# Side-chain substitutions in a minibinder against MobB

The starting design was a 77-residue minibinder set against a Sutterellaceae protein containing a molybdopterin-guanine dinucleotide biosynthesis protein B (MobB) domain.

Target sequence: MFLFGITGYSGSGKTTLNEKVVECLRALGYSVSCVKDAHHQVDLDTPGKDTYRYRVSGAEQVILRTPDRWALMEETPEGRKPLSEILRAMKPVDFVLLEGFKDDGDFPRIEVSRGPHKEAPLWTKRGDIVAVASDTPEGIPPGMSWLNLNEPRQVADFIVSLRDSWMKEKDNVKE

Starting design: MRRRRRRDGDDEEDDALLRFSAFLIRRAIRRFEEGLVSAEQAERSVTRSYDRVRAEDEDDPEAIRLYRRFLRLLRRR

Predicted starting complex, target first:
């Protein structure tokens, strides 16, 4: 699985780009899965439903199976599940889009930027930003790849090119 | 055509999928050698990946070798 992050400050438009990139990768014939890191406690179930009742009664895991999907919820009172364990439990896909996980793993990331922001761009602070997706290339130095935020296919094609390079390196090492 | 020997392929593939440090360092070195990035930009990327390898106590001799190659390239500039 090729891992990549789409990141940016709040209000940058990263969620909208993430959705469009998934659509583009799927249209290109790739399998894609997403992993999101949430900083605050979030309930994924609905109060009053059977799965909620099982969870609040102290079930360690609750599984819901339906005709066209299933879900597993696991309580982790001792701390967050490590990213490596999450990835190991996933079925193989061509791409995994990660949102968050700032301090987990070492994988390439794209910064989404829209207009001026109070904070300095992430690419000035982080060595894992391989491109910036924004409305214009203004303010992006020649050594940082620019992607047109309004052309999600260009972003998807860049990510595919990274995966192709990464796959070629794996094949050479295995010789 | 002889197939390469397989070991526990799922375990090896999972490990490879979780380790991008050598890939990122090699990419930074290539772009630096081609004049596409400044020394500062390349160092930021290489140092981050190297620090991750060292901090996680990972056995990644390829990433360590690439880091040392990068230091030598900087001295020639």
């Amino acid at each position: 699985m090729f891992l990549f992050g789409i990141t940016g400050y709040s209000g940058s438009g990263k969620t909208t780009l993430n959705e469009k990139v998934v659509e583009c990768l799927r249209a290109l014939g790739y399998s894609v899965s997403c992993v999101k890191d949430a900083h605050h406690q979030v309930d994924l179930d609905t109060p009053g439903k059977d799965t909620y009742r099982y969870r609040v009664s102290g079930a360690e895991q609750v599984i819901l199976r339906t005709p066209d999907r299933w879900a597993l919820m696991e309580e982790t009172p001792e701390g967050r599940k490590p990213l490596s364990e999450i990835l190991r439990a996933m079925k193989p896909v061509d791409f995994v889009l990660l949102e968050g996980f700032k301090d987990d793993g070492d994988f390439p990331r794209i910064e989404v930027s829209r207009g001026p922001h109070k904070e300095a761009p992430l690419w000035t602070k982080r060595g894992d930003i391989v491109a910036v997706a924004s409305d214009t290339p203004e303010g992006i130095p020649p050594g940082m790849s620019w992607l047109n935020l309004n052309e999600p296919r260009q972003v998807a094609d860049f990510i595919v090119s990274l995966r192709d390079s990464w796959m070629k390196e794996k094949d050479n090492v295995k010789e | 055509m002889r197939r390469r020997r397989r070991r526990d392929g799922d375990d090896e593939e999972d490990d490879a999928l979780l380790r991008f440090s050598a890939f990122l360092i090699r990419r930074a070195i290539r772009r630096f050698e081609e004049g596409l990035v400044s020394a500062e930009q390349a160092e930021r990327s290489v140092t981050r990946s190297y620090d991750r390898v060292r901090a996680e106590d990972e056995d990644d001799p390829e990433a360590i070798r690439l880091y040392r190659r990068f230091l030598r390239l900087l001295r020639r500039r």

The binder lay against the target with two helices. Helix 1 brought Phe20, Phe23 and Leu24 onto a largely hydrophobic patch that included target Phe2, Leu3, Phe107, Pro108 and Trp166. Helix 2 met the more polar loops around target Asp106, Gly127 and Asp128.

All structures and binding effects described here came from computational prediction, not from experiment. Each design was compared with the reference, meaning the best design up to that point. Residues belong to the binder unless assigned to the target.

## 1. Positions 44 and 49

Changing Arg44 to Trp and Ser49 to Ala gave a predicted loss. In helix 2, Arg44 had lain against target Thr124, Arg126 and Gly127, whereas the tryptophan met target Trp123. Alanine could not maintain the serine's hydrogen bond to target Asp106. The binder shifted, and either substitution could have been responsible.

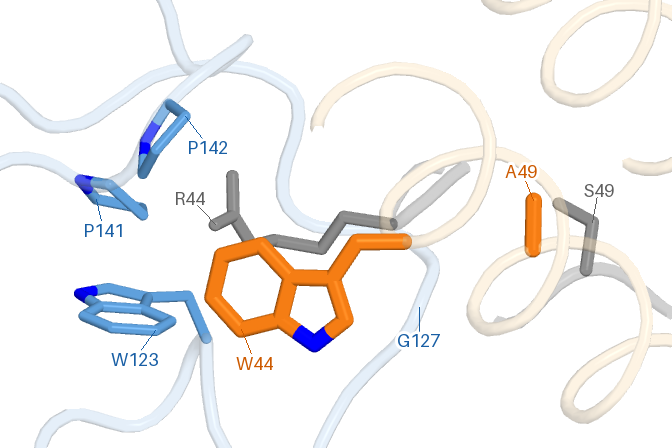
Arg44 to Trp and Ser49 to Ala near target Trp123 and Gly127, with the old binder overlaid on the new pose (old side chains gray, new orange, target residues blue). Dashes in these pictures mark polar contacts in a single prediction; some don't hold up in repeat predictions, and the text doesn't count them.

## 2. Positions 45 and 58

Ser45 to Ala with Glu58 to Leu was favored by the calculation and became the reference. Alanine gave up a hydrogen bond to the backbone of target Gly127 but still rested against that residue. Loop position 58 had no persistent target contact in either form, so the contacts left the gain unexplained.

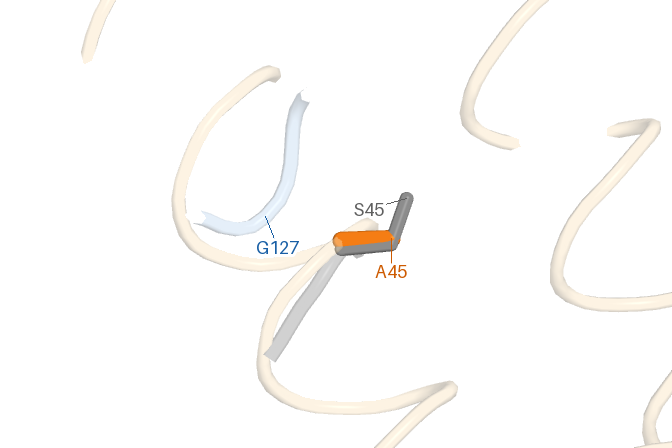
Ser45 to Ala beside target Gly127.

## 3. Positions 4, 20 and 23

Arg4 to Lys, Phe20 to Met and Phe23 to Leu together produced a large predicted loss. The binder could no longer be placed reliably. Arg4 lay outside the interface, but both phenylalanines had covered the hydrophobic patch, so removing their broad rings was the likelier cause.

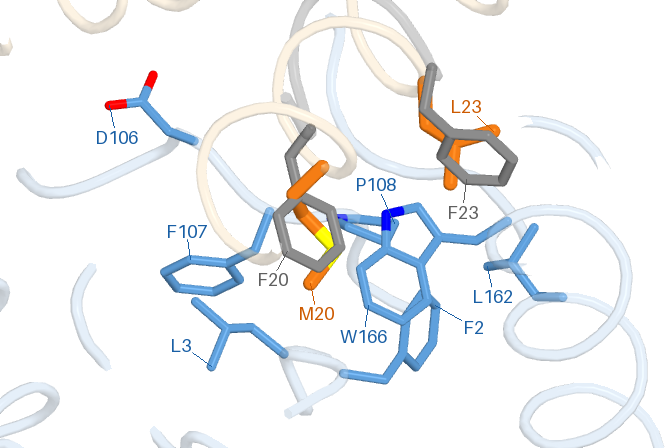
Phe20 to Met and Phe23 to Leu near target Phe2, Phe107 and Trp166.

## 4. Positions 23, 48 and 62

The calculation strongly disfavored Phe23 to Ile, Arg48 to Trp and Glu62 to His. No dependable binding arrangement emerged. The design gave up both the ring against target Trp166 and the salt bridge from Arg48 to target Asp128, and either may have mattered. Glu62, in helix 3, had made no lasting contact.

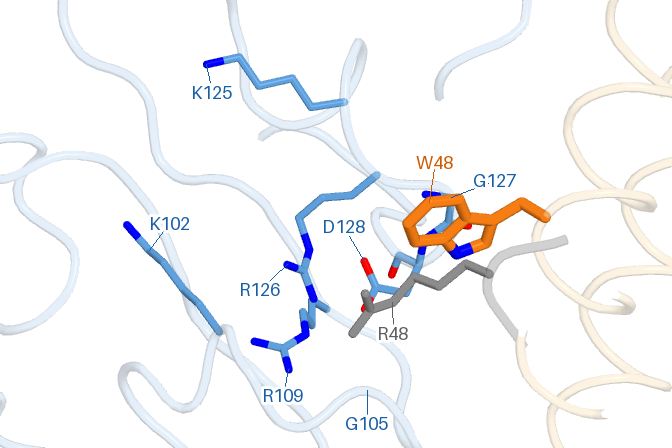
Arg48 to Trp near target Arg126, Gly127 and Asp128.

## 5. Positions 31 and 44

A design with Arg31 to Gln and Arg44 to Glu showed a predicted loss. Gln31 preserved the hydrogen bond to the backbone of target Gly143. Glu44 bonded to the backbone of target Gly127 but lost the arginine's packing along that loop, and the binder moved. The new bond may not have compensated for the shorter side chain.

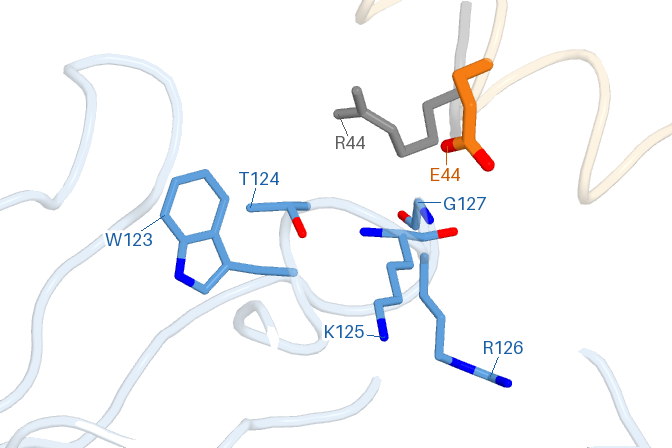
Arg44 to Glu beside the target segment from Trp123 to Gly127.

## 6. Positions 4 and 52

Arg4 to Ile and Arg52 to Asn left predicted binding essentially unchanged, and neither was retained. Position 4 stayed clear of the target. In helix 2, Asn52 still touched target Asp106 but lacked the arginine's hydrogen bonds to the backbone of target Asp103 and Gly105, suggesting that these were dispensable.

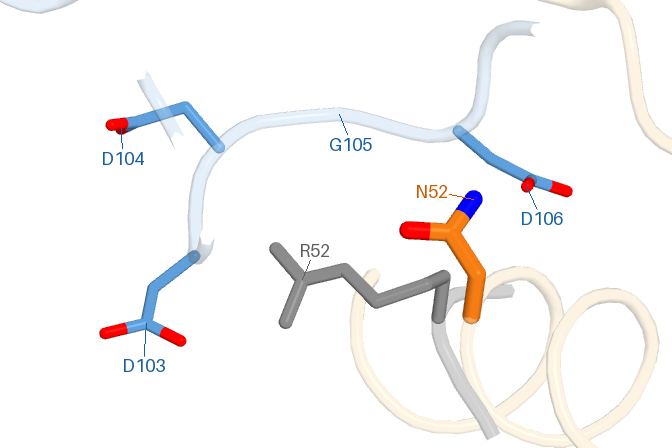
Arg52 to Asn near target Asp103, Gly105 and Asp106.

## 7. Positions 13, 20 and 36

Combining Glu13 to Asp, Phe20 to Lys and Leu36 to Phe brought a large predicted loss. The binder's position became uncertain. Loop residues 13 and 36 had contributed little contact, so the most plausible cause was the lysine, whose charge would be costly to bury in the hydrophobic patch.

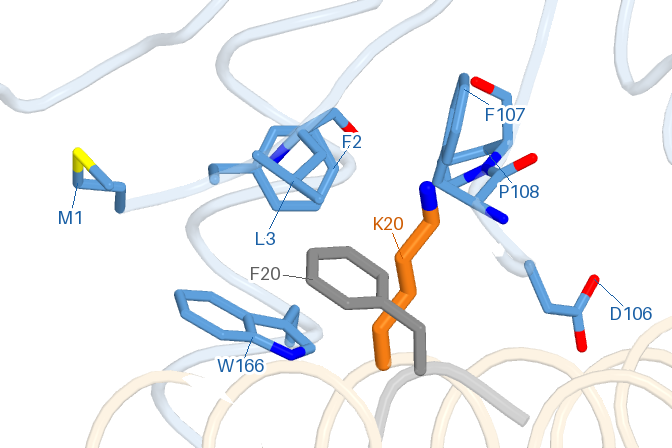
Phe20 to Lys near target Phe2, Leu3 and Phe107, with the variant overlaid on the earlier design's pose.

## 8. Positions 16 and 17

Ala16 to Asp with Leu17 to Ile was neither favored nor disfavored by the calculation, and the reference stood. Ala16 had grazed target Met1, and Leu17 had rested on target Leu87. Neither replacement held a contact, so this end of helix 1 apparently contributed little at this stage.

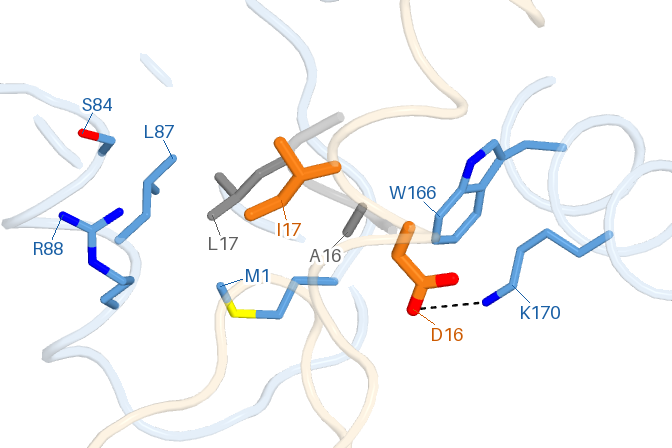
Ala16 to Asp and Leu17 to Ile near target Met1 and Leu87.

## 9. Positions 19 and 20

Arg19 to Ser and Phe20 to Gln yielded a predicted gain, and both were carried forward. Gln20 covered less of the patch but stayed against target Leu3 and Trp166 and hydrogen-bonded to the Leu3 backbone, while Phe23 gained contact with target Phe2. Position 19 showed no stable contact. A neutral amide evidently could replace this ring, although its own contribution was not isolated.

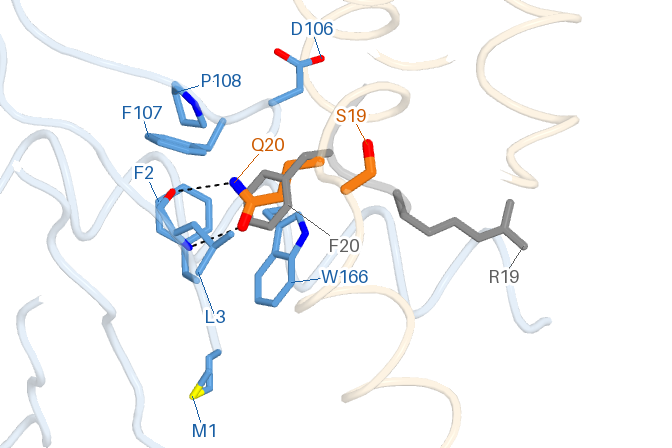
Arg19 to Ser and Phe20 to Gln near target Phe2, Leu3 and Trp166.

## 10. Positions 22, 36 and 48

The calculation favored Ala22 to Leu, Leu36 to Glu and Arg48 to Gln, making this design the reference. Arg48 had paired with target Asp128 but also sat near the positive charges of target Arg109 and Arg126. Glutamine plausibly relieved that repulsion while hydrogen-bonding to target Asp106, Asp128 and the Gly127 backbone. Positions 22 and 36 made little or no contact. Elsewhere, Gln20 lost its backbone hydrogen bond.

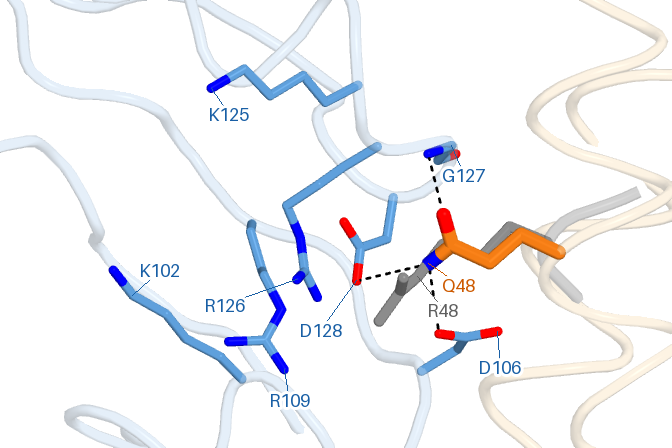
Arg48 to Gln among target Asp106, Arg109, Arg126 and Asp128.

## 11. Positions 20, 23 and 27

A large predicted loss followed Gln20 to Met, Phe23 to Arg and Arg27 to Ile. Met20 reached more of the patch, but the binder shifted. Phe23 had spanned target Phe2, Pro108, Leu162, Ser165, Trp166 and Glu169, whereas arginine kept only Trp166, bonding to its backbone. Ile27 met target Trp166 and Glu169 instead of Val130. The lost aromatic packing probably mattered most.

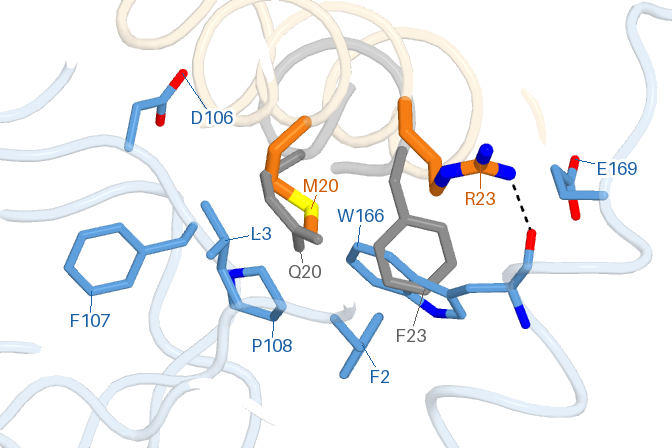
Gln20 to Met and Phe23 to Arg near target Phe2, Pro108 and Trp166.

## 12. Positions 37 and 52

Val37 to Ile with Arg52 to Ala gave a predicted gain and became the reference. Loop position 37 remained against target Gly143. Ala52 still touched target Asp106, giving up a salt bridge to it and a hydrogen bond to the target Gly105 backbone, but removing a positive charge near target Arg126. Reduced repulsion may have helped, though the earlier design with Asn52 had shown no gain, and Ile37 may also have contributed.

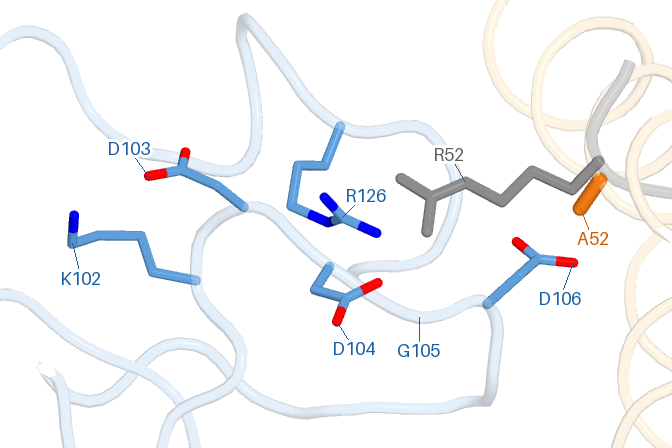
Arg52 to Ala near target Gly105, Asp106 and Arg126.

## 13. Positions 26 and 45

Arg26 to Ser together with Ala45 to Ile was disfavored by the calculation. Ser26 hydrogen-bonded to target Glu169, against which the arginine had packed. Ile45 still met target Gly127, but neighboring Arg44 lost contact with target Arg126 and Gly127, perhaps because the branched side chain crowded the loop.

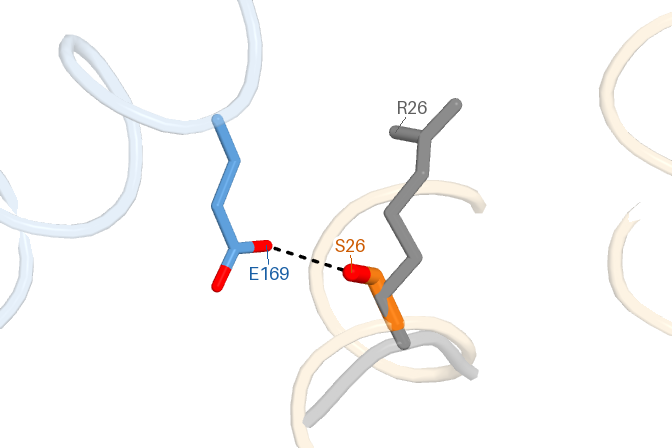
Arg26 to Ser beside target Glu169.

## 14. Positions 9, 13 and 16

Gly9 to Asn, Glu13 to Ala and Ala16 to Leu made no appreciable difference to predicted binding and were not kept. Position 9 remained outside the interface. Ala13 met target Ser84 and Arg88, and Leu16 extended from target Leu3 to Met1 and Trp166. However, Leu17 lost target Leu3 and Leu83, so new packing may simply have displaced old.

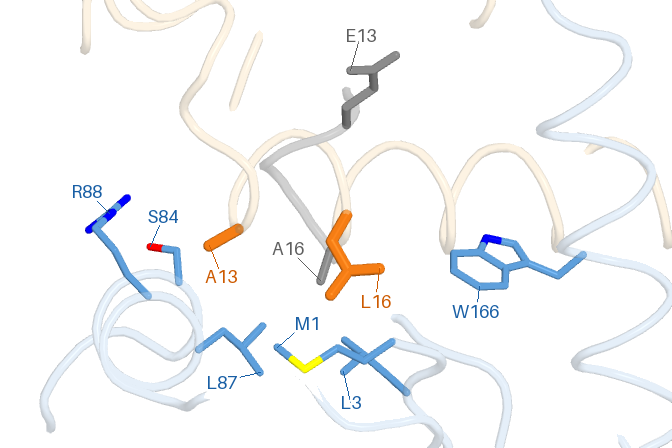
Glu13 to Ala and Ala16 to Leu near target Leu3, Ser84 and Trp166.

## 15. Positions 16, 31 and 62

Ala16 to Ser, Arg31 to Gln and Glu62 to Pro resulted in a large predicted loss. Ser16 only brushed target Leu3, Gln31 kept its bond to target Gly143, and Phe23 lost contact with target Phe2. These modest changes hardly explained the outcome. Pro62 made no target contact, but proline might have disturbed helix 3.

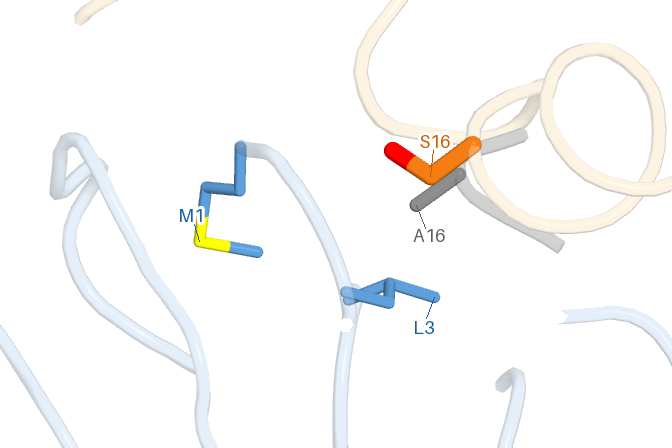
Ala16 to Ser near target Met1 and Leu3.

## 16. Positions 23 and 36

Phe23 to Asn with Glu36 to Gln was strongly disfavored by the calculation. The binder had no trustworthy placement. Glu36 had only skimmed target Gly143, so the likely cause was position 23, where a small polar amide could not cover the surface occupied by the ring.

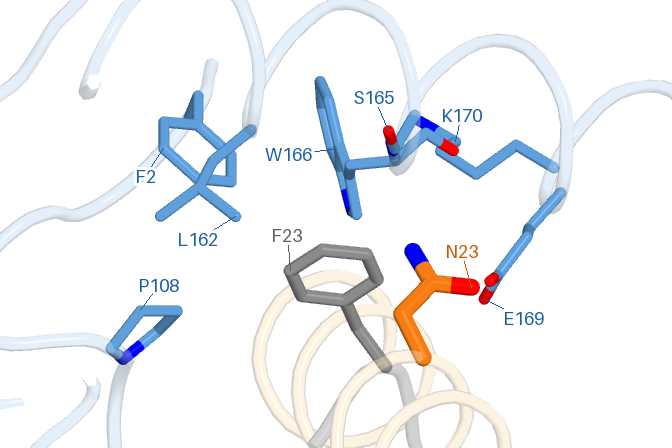
Phe23 to Asn near target Phe2, Leu162 and Trp166, with the variant overlaid on the earlier design's pose.

## The resulting binder

Design 12 was the best overall, with a confidently modelled interface and a large predicted gain over the start. It carried Ser19, Gln20, Leu22, Glu36, Ile37, Ala45, Gln48, Ala52 and Leu58.

Final sequence: MRRRRRRDGDDEEDDALLSQSLFLIRRAIRRFEEGEISAEQAERAVTQSYDAVRAEDLDDPEAIRLYRRFLRLLRRR

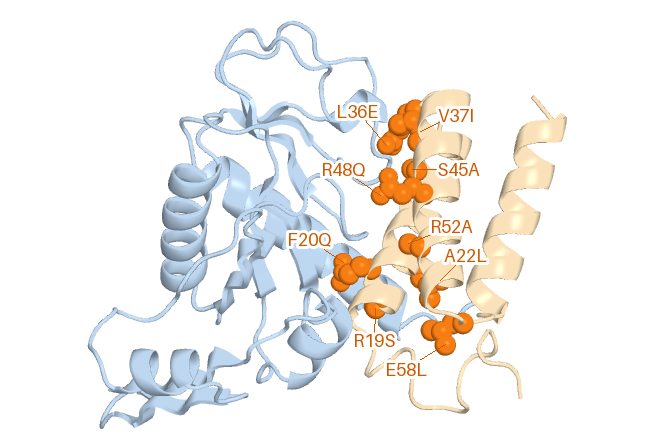
The final complex, with the target pale blue, the binder pale orange and side chains differing from the start as orange spheres.

## What the predictions favored

Because substitutions came in groups, preferences at single positions remained inferences. The clearest was for an aromatic ring at position 23, against target Phe2, Pro108, Leu162 and Trp166. Every design with Leu, Ile, Arg or Asn there suffered a large predicted loss. Leu17 and Leu24 extended the hydrophobic contact, and position 20 accepted Phe or neutral Gln, whereas the design with Lys fared poorly.

Along the polar loops, the predictions favored neutral hydrogen-bonding side chains. Ser21, Gln48 and Ser49 all engaged target Asp106, and Gln48 also reached target Asp128. Small alanines suited positions 45 and 52, while the long Arg44 stayed along the target loop from Thr124 to Gly127.

The predictions argued against removing the ring at position 23 and, more tentatively, against burying charge at 20, replacing Arg44, adding bulk at 45 or 48, keeping positive charge at 48 or 52 near target Arg126, and placing proline in helix 3.